The target was a DUF982 domain-containing protein from Mesorhizobium.

Target sequence: MVSLKTAKSGIAFPGDLALLKQVFDRVCVEEGIPVGSEQGERLSVIAMELFSDGEFDEAVLYERLRLYARLQESACPPTISKS

Starting antibody Fv, numbered sequentially along its heavy (H:) and light (L:) chains: VH: QVQLPESGPRLVKPSETLSLTCSVSGESISRAGQNWTWIRQHPGKGLEWIGNIFYRRPPSYSPSLKTRLTISIDTSKNQFYLRLNSATAADTAVYYCARMQLIADSSGLFIMVIDVWGQGTTVTVSS VL: DIVMTQSPLSLPVTPGEPASISCRSSQSLLYSDGNNYLDWYLQKPGQSPQLLIYLASNRASGVPDRFSGSGSGTYFTLKISRVEAEDVGVYYCMQSLQGLYTFGQGTKVEIK

Structure prediction before any mutation:
Amino acid sequence: MVSLKTAKSGIAFPGDLALLKQVFDRVCVEEGIPVGSEQGERLSVIAMELFSDGEFDEAVLYERLRLYARLQESACPPTISKS
Amino acid sequence: QVQLPESGPRLVKPSETLSLTCSVSGESISRAGQNWTWIRQHPGKGLEWIGNIFYRRPPSYSPSLKTRLTISIDTSKNQFYLRLNSATAADTAVYYCARMQLIADSSGLFIMVIDVWGQGTTVTVSS
Amino acid sequence: DIVMTQSPLSLPVTPGEPASISCRSSQSLLYSDGNNYLDWYLQKPGQSPQLLIYLASNRASGVPDRFSGSGSGTYFTLKISRVEAEDVGVYYCMQSLQGLYTFGQGTKVEIK
């Protein structure tokens, strides 16, 4: 049991919301994702899901959100076809 | 459509427990980003927040009511509950259940807002 | 505890004219992130409240541009540039700075 997740109430304190924004903005800049784009909107949904699951640790939020952003960008179709 | 009907006794005697149920229909009570909320309105007065609960997190309570208040959730029934012990006439009010929703605006601001309300139920505490 | 005080409590209006509602908090609502944690809700007759303005000045999606919010710190204003008949109802300010929400008393707007 991760104490950070189980110790937090459901209140959305300004400090927690501001942290979520800081991490979201940082990931968008680092991954080249415009905030208003489709990719930015998808990332904001993931950020809200992580927050709702109790992820308030900056490093954990950043790492997980960054991984989701990179997974959304990895779309390399197969180059081999047959006949 | 999400609907939040409230139910419970409309008359409560002083010193007894005020108990209300909010039945959530149209979505799962355990869905992410949502905070299930009780709000009341005293006769001729404005709104007063009572408390919130996220699924699988401890509830949060108004400090003025915290010592008498319990909010709980039952995901199998898709319901959440209000218990207010040691009721007094000062607890007479219209009681609303509500949903607070975490949203993101187009600039990436994250906010928690109240976006769905029940119809309200009047509870009178009287001898 | 943060006390929210609205003025006026009753506001008779004439359609087509501007209207203004103020909200005062007992403590500053400005957080270190630069945002004021003050929202405005409207409860139309027979309806659930709806969000109008969040973080003092941002219009919620679908809210007409005749609604605007301003202010910072302890004093906030909601303005309606041109009142329409559908704008009647009770307007509430609410603070969320401390995560323990408190509402103003409400301002009842009605056609005179």

All structures and effects on binding below are computed predictions, not measurements.

Modeling suggested that, upon the change H:L102H, the binder gained affinity. In CDR-H3, the leucine had rested against M48 and F51 (unprefixed residues are the target's), whereas histidine kept only M48. The binder also shifted, bringing H:A32 against E49 and moving the H:N35 hydrogen bond from the backbone of G10 to that of I11. This repositioning may have mattered more than the local contact. The variant became the current lead.

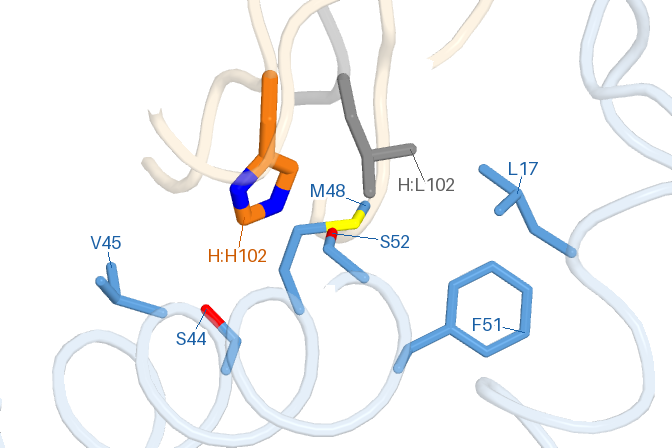
H:L102H near M48 and F51, with the old side chain gray, the new one orange and target residues blue. Here and below, any dashes link polar atoms that lie close in one sampled model; the text goes by what most predictions agree on, which may be fewer bonds.

Introduced into the binder, H:R57Y+H:H102M+L:L97F gave a predicted affinity that was improved. In CDR-H2, tyrosine lay against A7 and K8, where arginine had met K8, I11 and F51. H:M102 reached L17, L20, M48 and F51, a hydrophobic patch plausibly suited to its flexible, nonpolar chain, while L:F97 only grazed P14. The binder shifted again, restoring the hydrogen bond to G10. No single change could be credited, and all were carried forward.

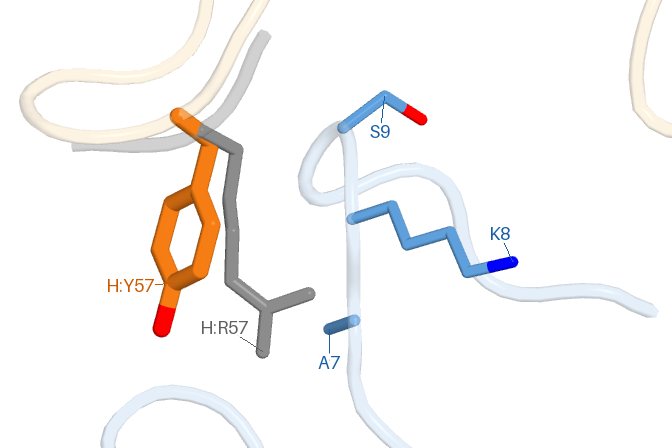
H:R57Y near A7, K8 and S9, with the old binder laid onto the new pose.

In a word, the prediction for H:Y57R+H:L109Q+H:V113I+L:F97L was neutral. Arginine traded the A7 and K8 contacts for a hydrogen bond to the D53 backbone, and H:Q109 loosened the contact with K21. The other positions had little contact before or after. The current lead stayed.

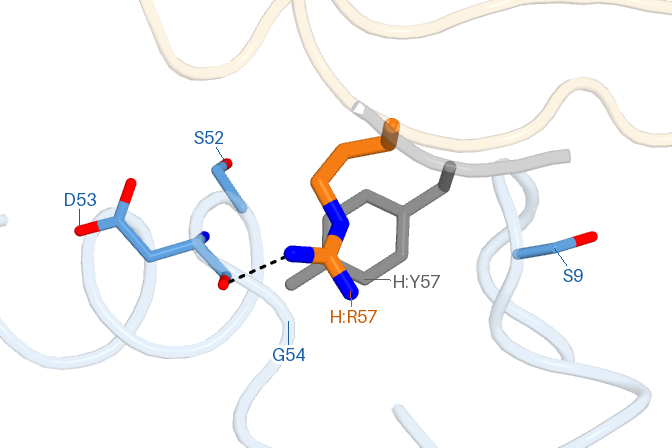
H:Y57R near S52, D53 and G54, with the old binder laid onto the new pose.

Introduced into the current lead, H:S107Y+L:Y37D+L:F97Y produced a large predicted loss in binding. The variant could not be placed reliably, leaving only the old contacts as evidence. H:S107 had bonded to K21 through its backbone, and L:Y37 in CDR-L1 had rested on P14. Replacing that ring with a small, charged group was a plausible cause.

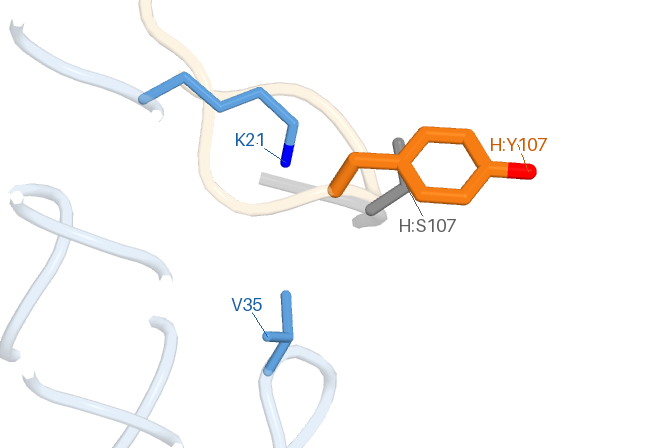
H:S107Y near K21 and V35, laid onto the earlier design's pose.

With H:M102T+H:F110W+L:Y101F in place, modeled binding was far weaker than for the current lead, and the docking was uncertain. H:F110 had nestled among L20, K21, F24, S44, A47 and M48. Tryptophan may have been too large there, and threonine too short and polar to cover methionine's patch. L:Y101 had only skimmed I11.

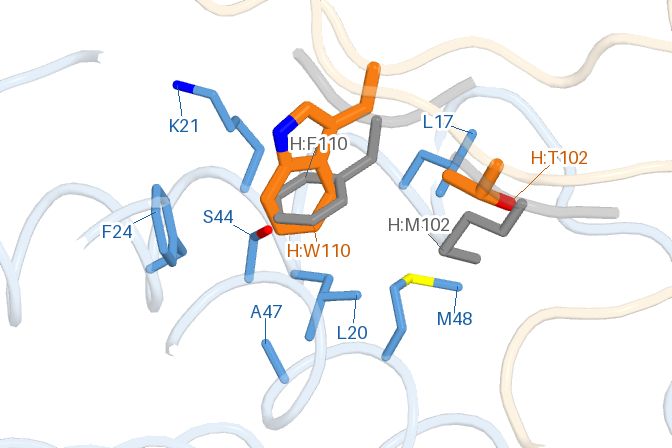
H:F110W and H:M102T among L17, L20, F24 and M48.

There was reason to expect that H:F54Y+H:G108S+H:M112S+L:G99I made binding much weaker. No dependable complex emerged. H:F54 had lain against G10 and H:M112 against A12, so added hydroxyls may have disturbed close nonpolar contacts. Losing glycine could also have strained the loop where the H:G108 backbone bonded to K21.

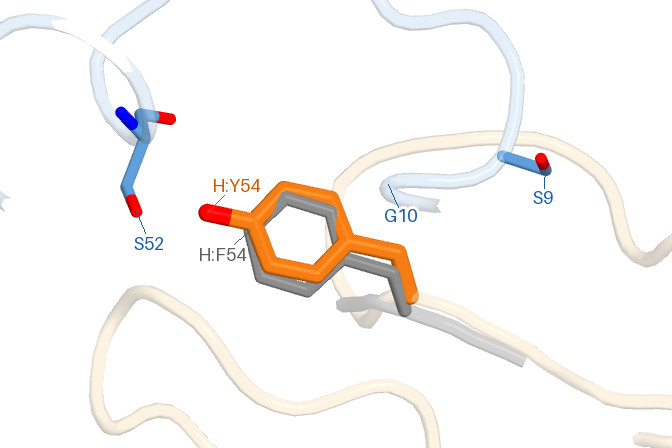
H:F54Y near S9, G10 and S52, laid onto the earlier design's pose.

Modeling suggested that, upon H:Y57R+H:I103M+H:I111V, the binder lost affinity. Arginine touched K8, S9 and F56 and bonded to the S52 backbone, while positions H:103 and H:111 remained at the margins of M48 and L17. H:M102 lost touch with L17, but the contacts offered no clear explanation.

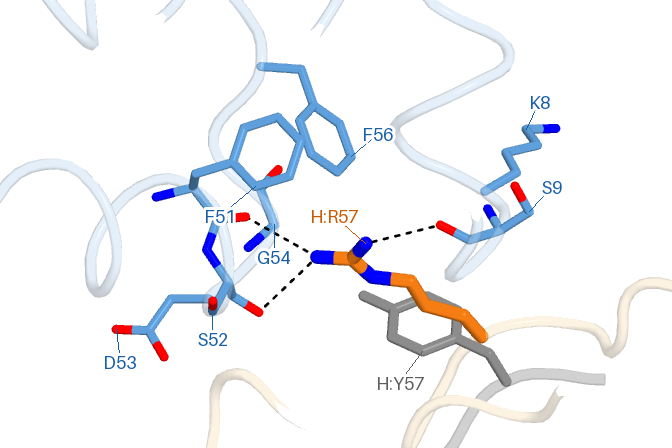
H:Y57R near K8, S9, S52 and F56.

Introduced into the binder, H:N35I+H:S60L+H:A104S gave a computed affinity that was severely compromised, with no trustworthy placement. H:N35 had hydrogen-bonded to the G10 backbone and H:S60 to S9, which the nonpolar replacements could not do. Conversely, serine put a polar group where H:A104 had met M48. Any of these mismatches might have contributed.

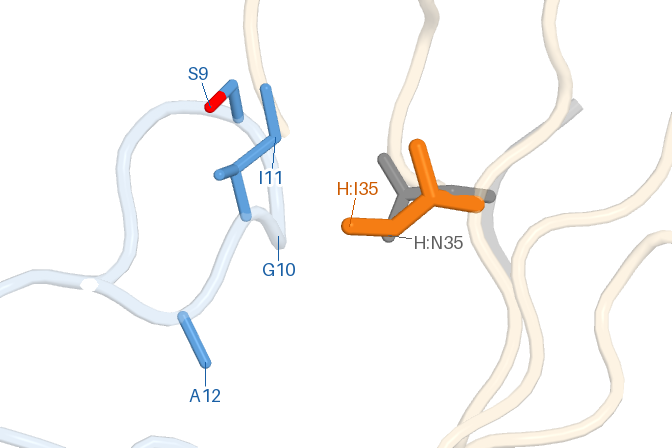
H:N35I near S9, G10 and I11, laid onto the earlier design's pose.

The predicted verdict on H:G108R+L:Y37F+L:G99D was far worse. Arginine kept the backbone bond to K21, reached F24, C28 and V35, and formed a salt bridge with D25. L:F37 still met P14, and L:D99 pressed a charge against the nonpolar F13. Meanwhile, H:N35 lost its bond to G10 and H:M102 lost L20. The salt bridge apparently could not offset the costs elsewhere.

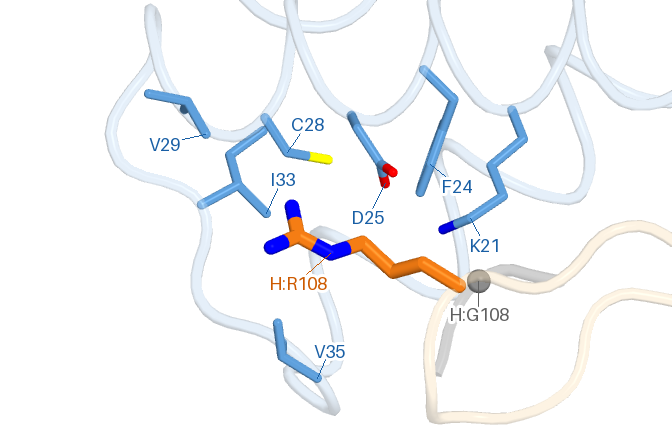
H:G108R near K21, F24, D25 and V35.

Introduced into the current lead, H:F110Y+H:I111L+L:Y37M+L:F97W produced a steep loss in modeled binding, and the arrangement was unresolved. Tyrosine may have forced a hydroxyl into the largely hydrophobic site of H:F110, while methionine removed the ring beside P14. The other changes affected only glancing contacts.

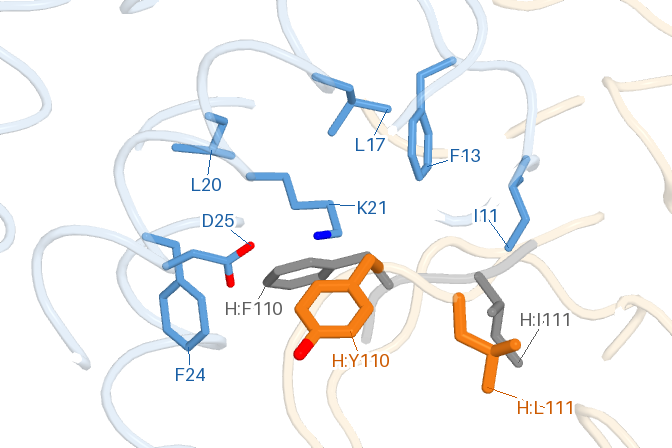
H:F110Y and H:I111L near L17, L20, K21 and F24.

With H:Y57M+H:L109R+H:F110E+L:Y31R in place, predicted binding was much weaker than for the current lead. No credible binding geometry was found. Glutamate put a charge in place of the H:F110 ring, and arginine at H:109 risked repelling K21. Also gone were the tyrosines that had met A7 and K8 (H:Y57) and P14, G15 and A18 (L:Y31).

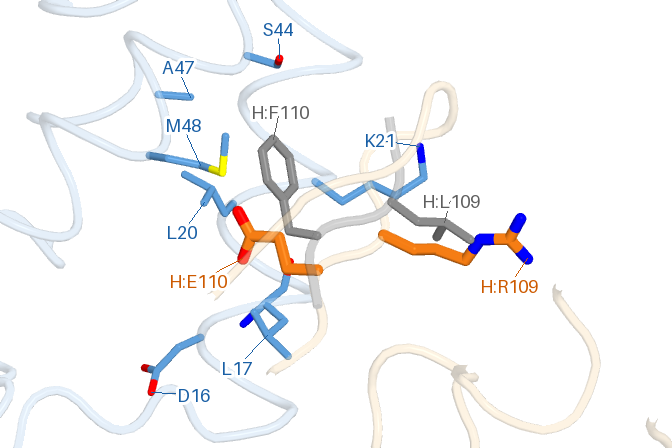
H:F110E and H:L109R near L20, K21 and M48, laid onto the earlier design's pose.

There was reason to expect that H:M102G+H:G108S+L:F97I made binding far weaker. The modeled position was again doubtful. Glycine left no side chain to cover L17, L20, M48 and F51, although H:G108S, present in an earlier large loss, was also suspect.

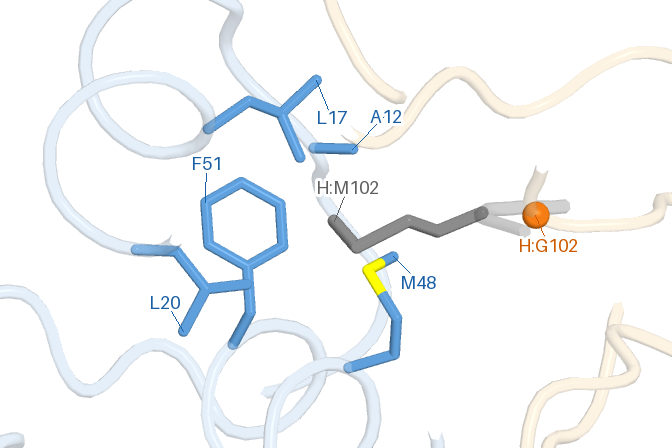
H:M102G near L17, L20, M48 and F51.

Modeling suggested that, upon H:A104V+H:L109Q+H:I114L+L:G99L, the binder gained affinity. Valine added S44 to the M48 contact, and leucine in CDR-L3 settled against I11 and F13, which glycine had scarcely reached. H:Q109 eased away from K21, and H:L114 made no lasting contact. Elsewhere, H:Y57 gained G10 and a bond to the S52 backbone, while H:M102 lost L17 and H:G108 its bond to K21. Fuller nonpolar packing was a likely, though unisolated, reason for the gain. This variant became the current lead.

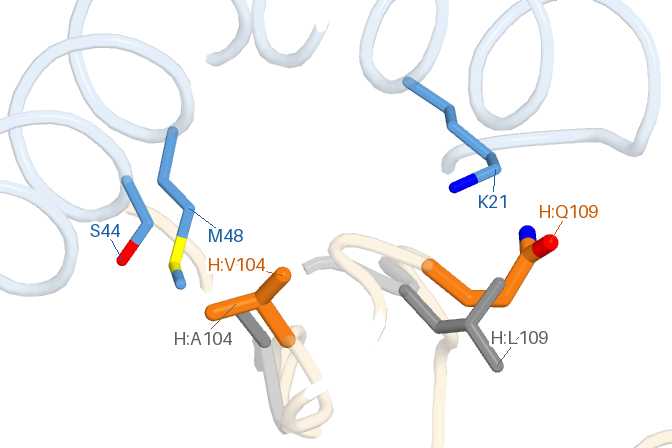
H:A104V and H:L109Q near K21, S44 and M48.

Introduced into the binder, H:Y57R+H:M112I+L:Y31F+L:Y101W gave a predicted affinity that was compromised. Arginine kept K8, S9 and the S52 bond, but gave up G10 and exchanged the G54 backbone bond for one to K8. H:I112 added L17, L:F31 retained P14 and G15, and L:W101 met I11. Since H:Y57R had also appeared in a neutral round, it could not be blamed alone.

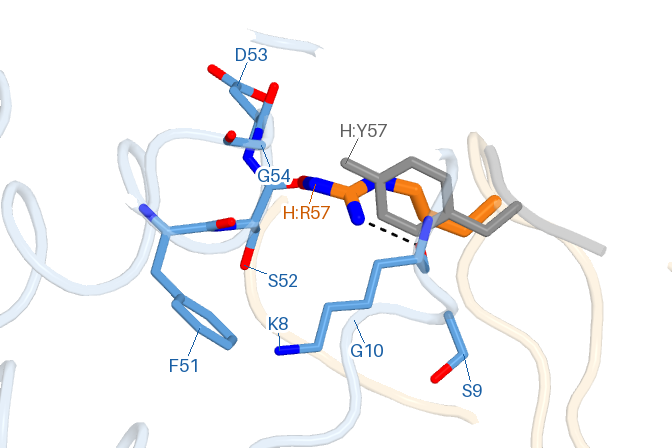
H:Y57R near K8, S9, G10, S52 and G54.

For L:Y37N, the prediction came down to far worse. Asparagine still touched P14, but H:Y57 lost G10 and H:V104 lost M48. Because this change stood alone, it suggested that the tyrosine, with its broad ring against proline, helped seat the whole binder.

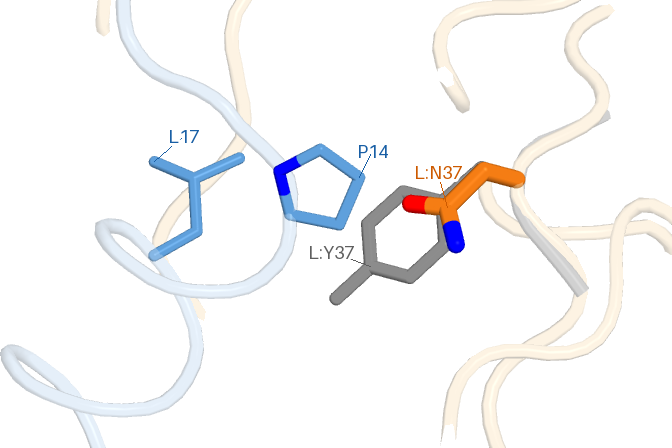
L:Y37N near P14 and L17.

The best design came from round 13. It carried H:R57Y+H:L102M+H:A104V+H:L109Q+H:I114L+L:L97F+L:G99L, had a confidently modeled interface, and was predicted to bind far better than the start.

Final sequence: VH: QVQLPESGPRLVKPSETLSLTCSVSGESISRAGQNWTWIRQHPGKGLEWIGNIFYRYPPSYSPSLKTRLTISIDTSKNQFYLRLNSATAADTAVYYCARMQMIVDSSGQFIMVLDVWGQGTTVTVSS VL: DIVMTQSPLSLPVTPGEPASISCRSSQSLLYSDGNNYLDWYLQKPGQSPQLLIYLASNRASGVPDRFSGSGSGTYFTLKISRVEAEDVGVYYCMQSFQLLYTFGQGTKVEIK

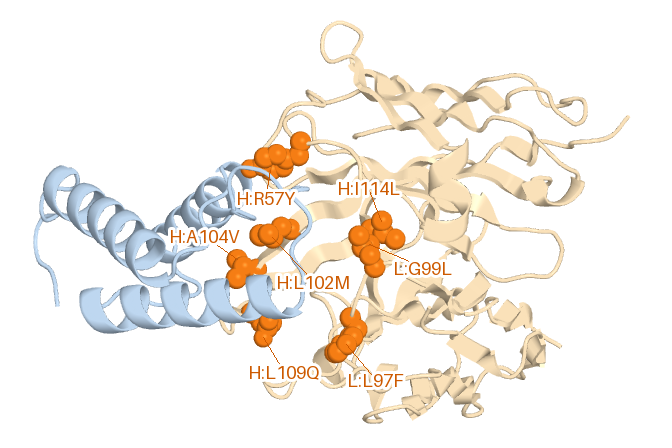
The final complex, with the target pale blue, the binder pale orange and side chains differing from the start as orange spheres.

The predictions favored nonpolar CDR-H3 side chains against the target's helices: phenylalanine at H:110 among L20, F24, A47 and M48, methionine at H:102 over L20, M48 and F51, and valine at H:104 beside S44 and M48. Along the K8 to F13 loop, they favored backbone hydrogen bonding from H:N35, aromatics at H:54 and H:57, methionine at H:112 and leucine at L:99. Tyrosines at L:31 and L:37 covered P14, while polar anchors came from the H:S107 backbone at K21 and an H:R56 salt bridge with D53.

The clearest thing to avoid was a small polar residue at L:37. On the less certain evidence of combined changes, the predictions also disfavored replacing H:F110 or H:G108, shortening H:M102, removing the hydrogen bonds to S9 and G10, and placing charges against hydrophobic surfaces.